A minibinder for a winged helix-turn-helix transcriptional regulator

The target is a winged helix-turn-helix transcriptional regulator from Actinomycetota.

Target sequence: MATRPSDPTPPVRAPDEVVGYLLKHAHLVLEERTNAALASEGITTRDLGVMRVIAAGAARSQQEIAAVLGVDRSSMVALLDALEADGVVARRPSDRDRRRNVVELTDAGRETFLRAERASIEVETRLTEPLGADGVQRLRAALRALLAAAGH

Starting binder sequence: PSLSEQIDAFEKLLADAVADATEPETDNQKQQRIRVSNRFVRLSAEGDADDIRRLKAILEGYLGKSSQMDPMIREEIAQADELLAQ

This is the structural model for those sequences.
């Protein structure tokens, strides 16, 4: 005869007390507003994130960029193909290993990236305005701590 | 790439988004849909009337192929019509 161990029933939490709910919905609000602000550039906030990794300096292959951002390989290929067709990225042989292709921003892509990054910063600034400068710094620190503990 | 080549690439983006569409929409499919929408906004702002007519014809060619994509396609056709009426 098997009996189920008796665990206390956890109290019902309101959605706004659940960290997962708050993170999901804050992300969705920021994503929506950023995508709207990027419409004139023809890119999405995910495209901007990829361009940011490329702009950060270390030459990377498609697979390396996908690993940094946690995006599946087929979605990354499609995304980079779309950006290449739009003239914002290019693939070239690595100077350090010419059998390895790396992804770079084109000159036009760098200009798009700079405009998009400014728009993204403005959206973040407006969204986080109720927190004040100190509140934003505490939020960044808290989020960094969570990501570091998870191995990021 | 020229604007004409970018409009060719827009058709490929739209075709891929329609072909990939499933119910329910995945996060990746949402990104594809938004990319198509934002690319239309940029290209229609940069293009002349002939370019906008070409973008509209592309959109009309994919209407009815995906219930997931059709609302955005209808909205963009309407936007193209507004621009062409100016």
């Amino acid at each position: 005869m098997a009996t189920r161990p008796s665990d206390p029933t956890p109290p019902v939490r309101a959605p706004d007390e659940v960290v997962g709910y708050l993170l999901k919905h804050a992300h969705l609000v920021l994503e929506e507003r950023t995508n709207a602000a990027l419409a004139s550039e023809g890119i999405t906030t995910r495209d901007l994130g990829v361009m940011r990794v490329i702009a950060a300096g270390a030459a990377r292959s498609q697979q390396e960029i996908a690993a940094v951002l946690g995006v599946d390989r087929s979605s990354m290929v499609a995304l980079l193909d779309a950006l290449e067709a739009d003239g914002v990225v290019a693939r070239r042989p690595s100077d350090r290993d010419r059998r390895r292709n790396v992804v770079e921003l084109t000159d036009a892509g760098r200009e798009t990236f700079l405009r998009a990054e400014r728009a993204s910063i403005e959206v973040e600034t407006r969204l986080t305005e109720p927190l004040g400068a100190d509140g934003v710094q505490r939020l960044r620190a808290a989020l960094r701590a969570l990501l570091a503990a998870a191995g990021h | 790439p020229s604007l004409s080549e970018q409009i060719d690439a827009f058709e490929k983006l739209l075709a891929d988004a329609v072909a990939d569409a499933t119910e329910p929409e995945t996060d990746n499919q949402k990104q594809q849909r938004i990319r198509v929408s934002n690319r239309f906004v940029r290209l229609s702002a940069e293009g002349d009337a002939d370019d906008i007519r070409r973008l509209k014809a592309i959109l009309e060619g994919y209407l009815g192929k995906s219930s997931q994509m059709d609302p955005m396609i209808r909205e963009e056709i309407a936007q193209a019509d507004e621009l062409l009426a100016q």

Every structure and outcome here is a computed prediction, not a laboratory measurement.

Design 1. The starting binder is our first reference, the best design so far. N38K replaces an asparagine on its second helix that hydrogen-bonds to the backbone of target Asn35 and Ile43 and rests against target Ala39 and Gly42. The predicted binding call is a large loss. No reliable bound arrangement emerges, perhaps because a long, charged lysine cannot reproduce those backbone bonds.

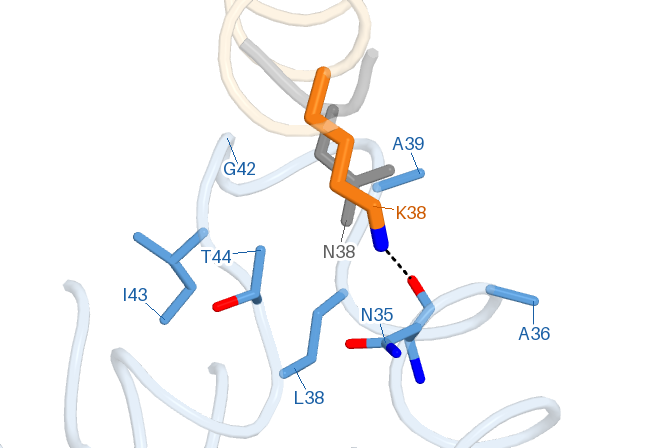
N38K is shown near target Asn35, Ala39, Gly42 and Ile43, with the old side chain gray, the new one orange and target residues blue. These views use one predicted model apiece and draw its polar contacts as dashes; a bond that most other predictions lack is treated as absent in the text.

Design 2. N28A, near the start of helix 2, replaces an amide that hydrogen-bonds to target Arg46, Asp72 and Ser75. For this variant, predicted affinity falls far below the reference. The binder cannot be placed with confidence, plausibly because a methyl group offers this polar patch neither hydrogen bonds nor much surface.

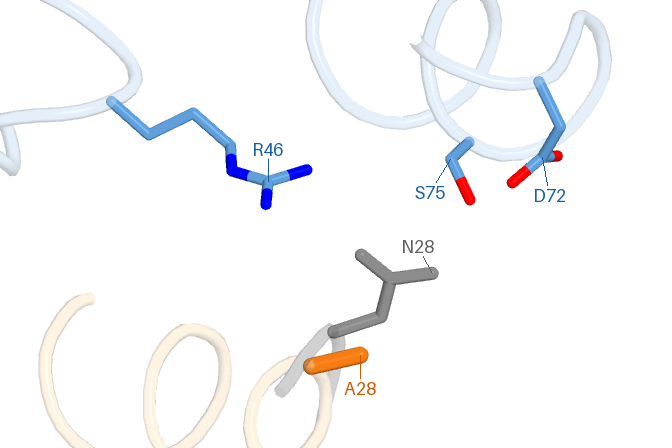
N28A is shown with target Arg46, Asp72 and Ser75.

Design 3. V41T and R42K change neighbors on helix 2. Binder Val41 lies against target Ala39, while binder Arg42 contacts target Ser40, Glu41 and Gly42, bonds to that glutamate's backbone and forms a salt bridge with target Asp86. It would seem that the pair leaves predicted affinity much higher, and this becomes the reference. The packing and salt bridge persist and the backbone bond disappears, so the contacts do not explain the gain.

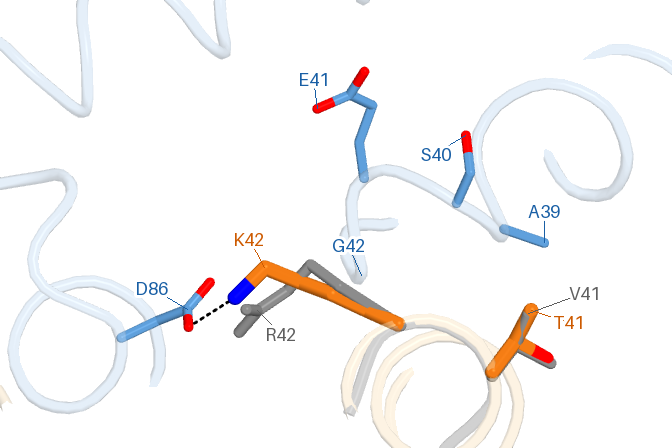
V41T and R42K appear with target Ala39, Ser40, Glu41, Gly42 and Asp86.

Design 4. R35K and N38L alter the middle of helix 2. Binder Arg35 rests on target Thr44 and pairs with target Asp47, while binder Asn38 bonds to the target backbone. Prediction places the variant far below the reference. Its binding geometry is uncertain. Leucine's side chain cannot hydrogen-bond and lysine is shorter than arginine, so either substitution could be responsible.

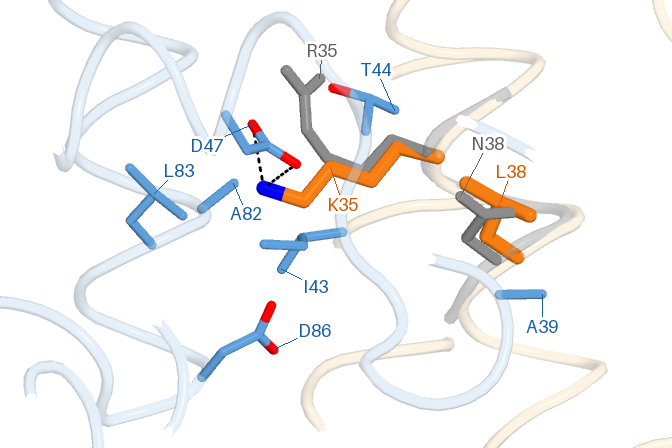
R35K and N38L appear with target Ala39, Ile43, Thr44 and Asp47.

Design 5. Consider N28Q with K30N, both on helix 2. In the current reference, binder Asn28 bonds to target Arg46 and Ser75, and binder Lys30 forms a salt bridge with target Glu31. Modelled affinity is lowered. The glutamine keeps only the serine bond, and the new asparagine finds no lasting partner. These losses apparently outweigh a new salt bridge from binder Asp27 to target Arg46.

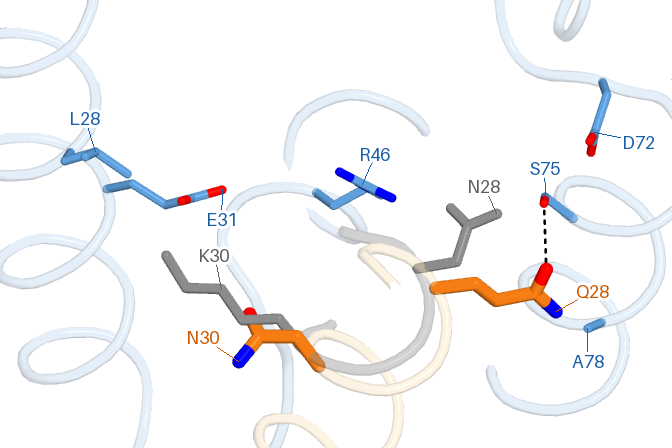
N28Q and K30N are drawn with target Glu31, Arg46, Asp72 and Ser75.

Design 6. N28D and N38Q replace the binder asparagines that bond, respectively, to target Arg46 and Ser75 and to the target backbone. The computed binding call is a large loss. The aspartate pairs with target Arg46 but sits near the negative target Asp72, while the glutamine retains the backbone bonds and adds packing against target Ile43. Charge repulsion or the strain of fitting a longer amide might be costly, but this pair cannot distinguish them.

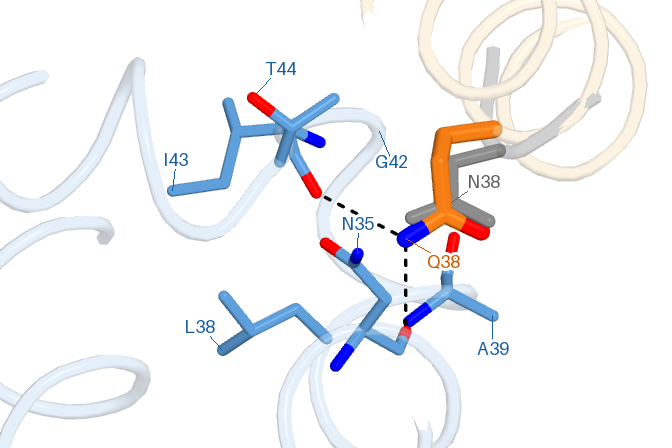
N38Q is drawn with target Asn35, Ala39, Gly42 and Ile43.

Design 7. T41V returns the binder residue lying against target Ala39 to valine, leaving binder Lys42 in place. Expected affinity falls relative to the reference. Valine touches the same alanine, so the contacts offer no explanation. Because the two side chains have similar shapes, the comparison suggests that threonine's hydroxyl helps in this background and contributes to design 3.

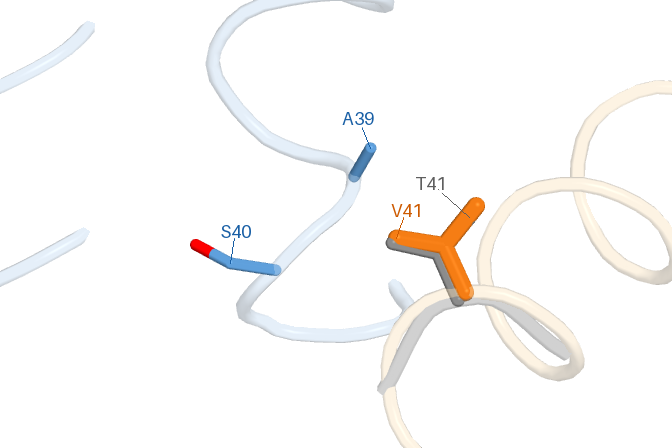
T41V is shown beside target Ala39 and Ser40.

Design 8. A9G changes a helix 1 alanine that only grazes target Ala85, and K30T replaces the lysine paired with target Glu31. It would seem that these substitutions leave predicted affinity lower. Neither new residue holds a contact, although binder Gln31 gains a hydrogen bond to target Thr44. The missing salt bridge may matter, as may glycine's tendency to loosen a helix.

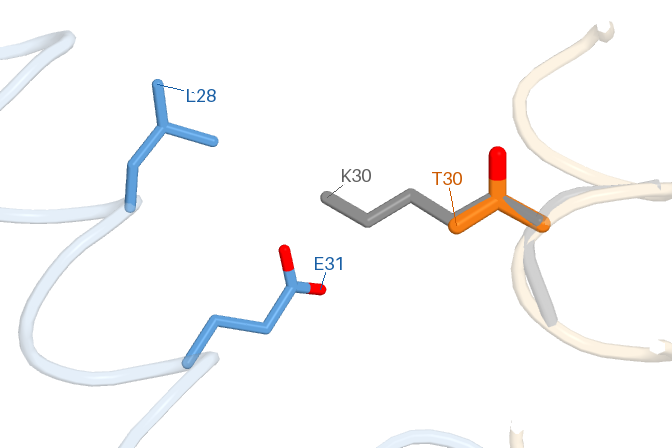
K30T is shown with target Leu28 and Glu31.

Design 9. E82A replaces a glutamate on binder helix 4 that has no persistent contact with the target. Prediction places it about level with the reference, and it is not carried forward. Alanine makes no lasting contact either, which probably explains the indifference.

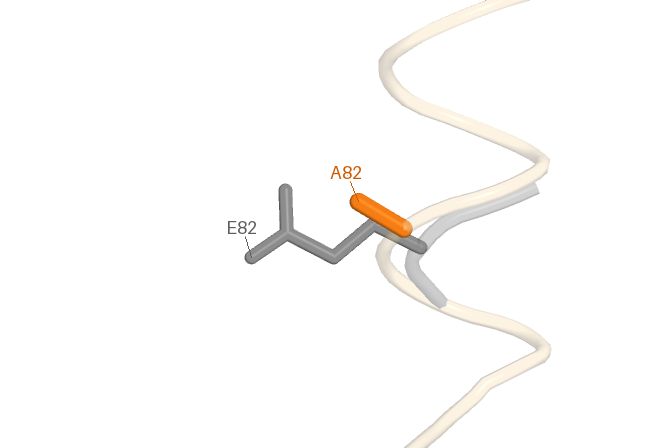
E82A is shown with no target residue near enough to draw.

Design 10. Consider N28Y with K42M. Binder Asn28 bonds to target Arg46 and Ser75, while binder Lys42 lies along target Ser40 to Gly42 and pairs with target Asp86. Relative to the reference, computed affinity is sharply lowered. No dependable placement is found. A bulky ring in place of a small amide and the removal of a positive charge could both contribute.

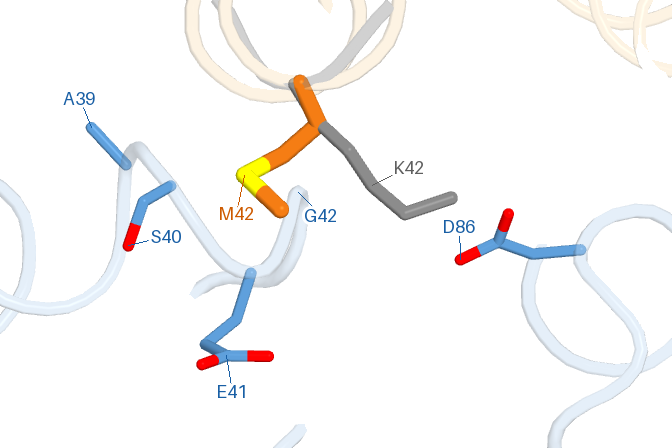
K42M is laid onto the reference pose, with target Ala39, Ser40, Glu41, Gly42 and Asp86.

Design 11. N28Y now stands alone, again replacing the partner of target Arg46 and Ser75. The predicted binding call is a loss. Tyrosine leans on the serine without the former hydrogen bonds, and binder Asp27 pairs with target Arg46 while approaching the like charge of target Glu31. Packing seems a poor exchange for those bonds, and the steeper drop in design 10 suggests that K42M carries its own cost.

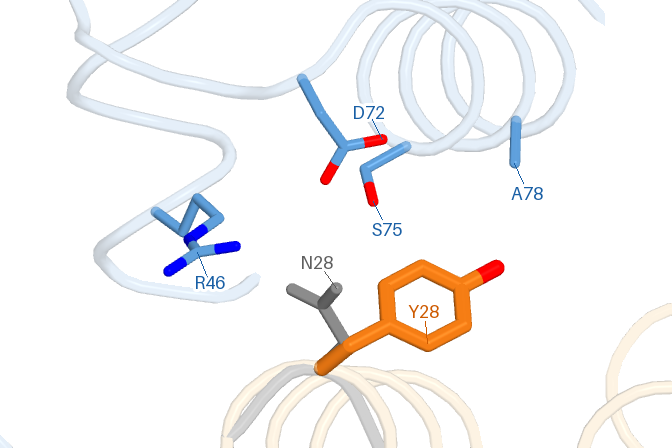
N28Y appears with target Arg46, Asp72, Ser75 and Ala78.

Design 12. Q6R replaces a helix 1 glutamine that just brushes target Ala85 and Asp86. For this variant, predicted affinity rises greatly, and it becomes the reference, with V41T and R42K retained. The arginine lies against target Asp86 and forms a salt bridge, the likely source of the gain. Binder Gln31 also gains a hydrogen bond to target Thr44, and binder Arg39 one to the backbone of target Ala82, while binder Pro1 loses contact with target Asp86.

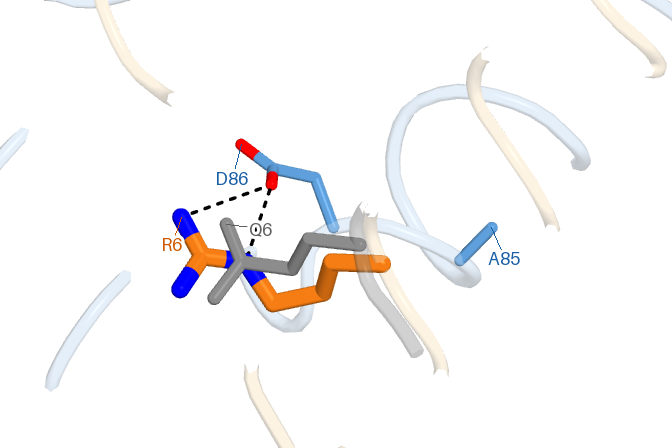
Q6R appears with target Ala85 and Asp86.

Design 13. K30R and T41V change the binder's partners for target Glu31 and Ala39, respectively. It would seem that they leave modelled affinity about where it was, so the reference stands. Arginine preserves the salt bridge and valine the packing. Since T41V alone is unfavorable in design 7, either arginine compensates or threonine matters less in this background.

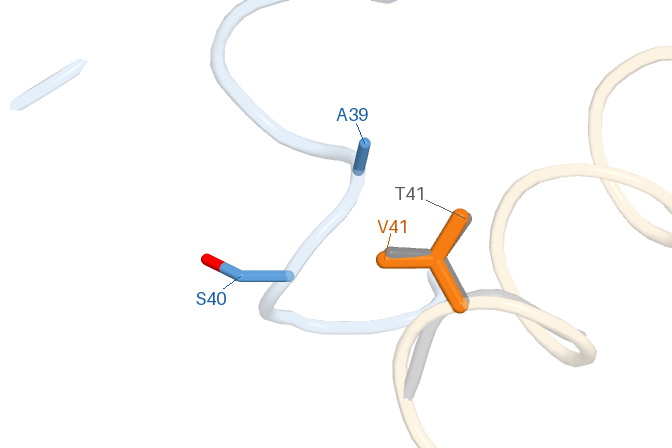
T41V is drawn with target Ala39 and Ser40.

Design 14. N38M and R39A replace adjacent helix 2 residues. Binder Asn38 bonds to the backbone of target Asn35 and Ile43, and binder Arg39 to that of target Gly42 and Ala82 while also pairing with target Asp86. Prediction places the variant far below the reference. No trustworthy complex results. Neither new side chain can supply those polar interactions, a likely cause, though their shares are unknown.

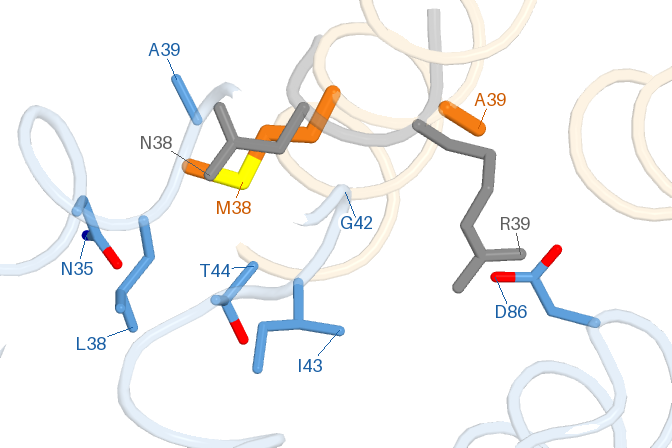
N38M and R39A are drawn with target Asn35, Gly42, Ile43 and Asp86.

Design 15. Consider R6I with K30I, which put hydrophobic side chains where the binder pairs with target Asp86 and Glu31. Expected affinity is greatly lowered. Binder Ile6 only skims target Ala85 and Asp86, and binder Ile30 has no stable contact. Hydrogen bonds present in this reference also vanish, from binder Asn28 to target Asp72 and from binder Arg39 to target Ala82. Losing the salt bridges probably drives the decline.

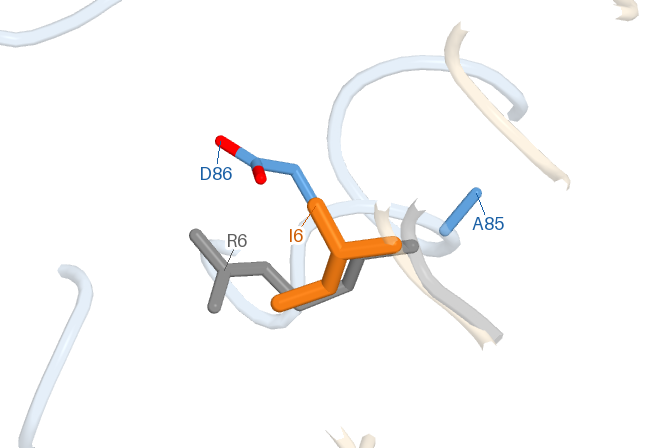
R6I is shown beside target Ala85 and Asp86.

Design 16. N38H puts an imidazole ring in place of the binder amide that bonds to the backbone of target Asn35 and Ile43. The predicted binding call is essentially no change, and the reference keeps asparagine. Histidine preserves those bonds and extends the packing to target Asn35, Leu38 and Ile43. A larger residue thus seems acceptable if its polar atoms are suitably placed.

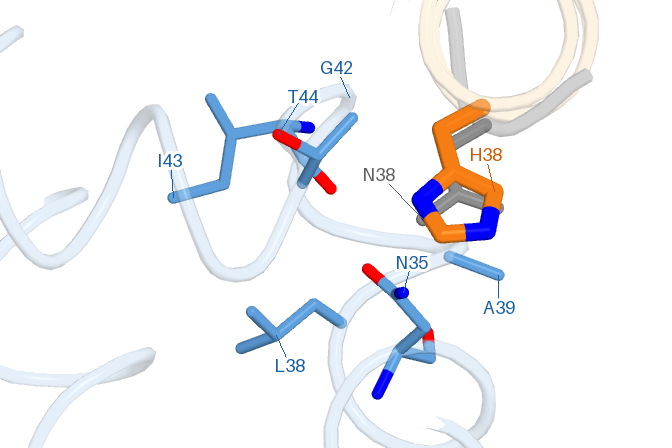
N38H is shown with target Asn35, Leu38, Ala39, Gly42 and Ile43.

Design 17. E5D shortens an acidic side chain on binder helix 1 that makes no sustained target contact. Computed affinity stays about level, and the reference is unchanged. Aspartate keeps the charge and likewise has no regular partner, so the interface probably feels little difference.

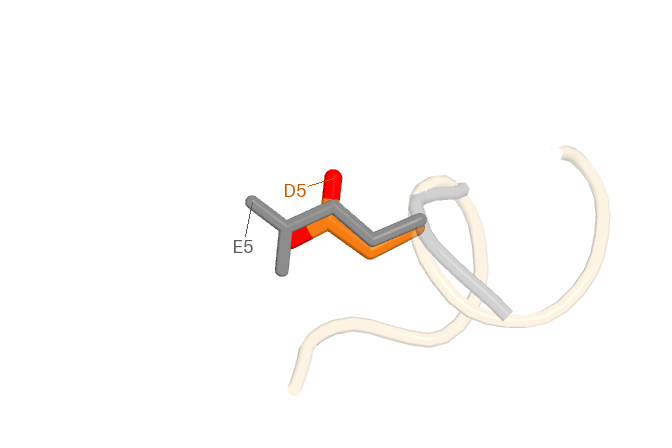
E5D is shown with no target residue within drawing distance.

Design 18. N38S shortens the binder side chain that spans the backbone of target Asn35 and Ile43. It would seem that this leaves predicted affinity lower. Serine nestles against target Ala39, Gly42 and Ile43 and keeps the bond to the isoleucine, but appears too short to reach target Asn35 as well.

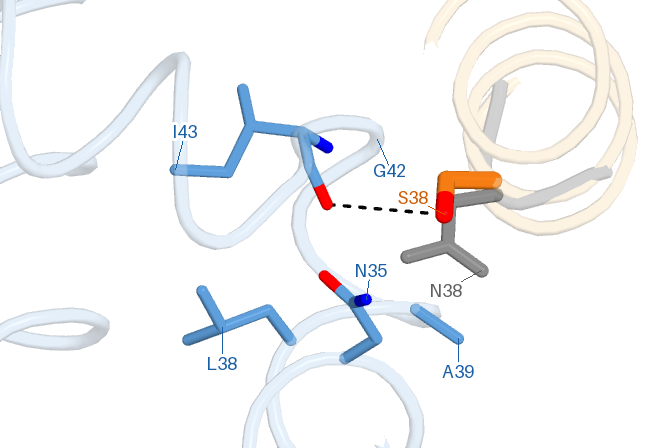
N38S appears with target Asn35, Leu38, Ala39, Gly42 and Ile43.

Design 19. N28D alone puts a charge on the binder residue that, in this reference, bonds to target Arg46, Asp72 and Ser75. Prediction places it about level with the reference, which is retained. Aspartate keeps the serine bond, and its salt bridge to target Arg46 may offset repulsion from target Asp72. This points toward N38Q as the liability in design 6, although the backgrounds differ.

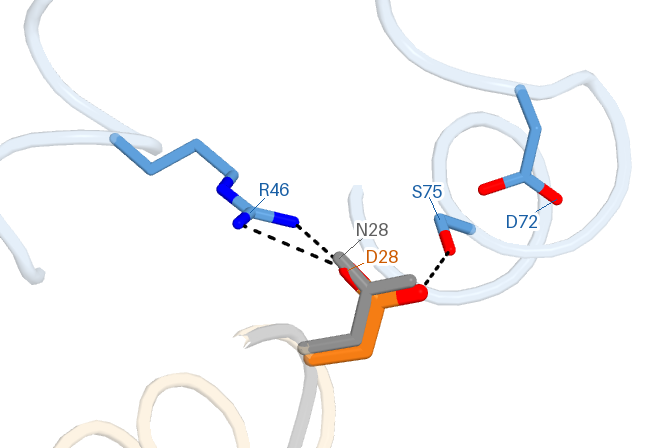
N28D appears with target Arg46, Asp72 and Ser75.

The best binder overall is design 12, which carries Q6R, V41T and R42K. It is predicted to bind far better than the starting sequence, and its interface is modelled with confidence.

Final binder sequence: PSLSERIDAFEKLLADAVADATEPETDNQKQQRIRVSNRFTKLSAEGDADDIRRLKAILEGYLGKSSQMDPMIREEIAQADELLAQ

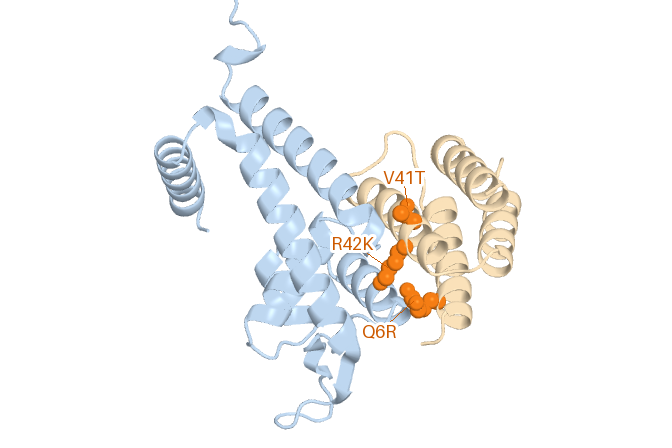
The whole final complex shows the target in pale blue and the binder in pale orange, with the Q6R, V41T and R42K side chains as orange spheres.

The predictions favor a binder whose second helix carries most of the interface and meets the target's acidic residues with positive charge. Binder Arg39 and Lys42, joined by Arg6 from helix 1, converge on target Asp86. Binder Arg35 pairs with target Asp47, and lysine or possibly arginine at binder position 30 pairs with target Glu31.

Among these charges, the predictions favor well-placed polar groups. Binder position 38 suits asparagine or histidine, which bond to the target backbone. Binder position 28 suits asparagine or aspartate, facing target Arg46 and Ser75. Threonine at binder position 41 is preferred to valine in the one direct comparison. Binder Gln31 adds hydrogen bonds and binder Ile34 adds packing, though neither is varied.

The changes the predictions advise against are lysine or serine at binder position 38 and alanine or tyrosine at binder position 28. On the weaker evidence of paired substitutions, they also disfavor glutamine at either site, hydrophobic residues at binder position 38, and removal of the positive charges that face the target's acids.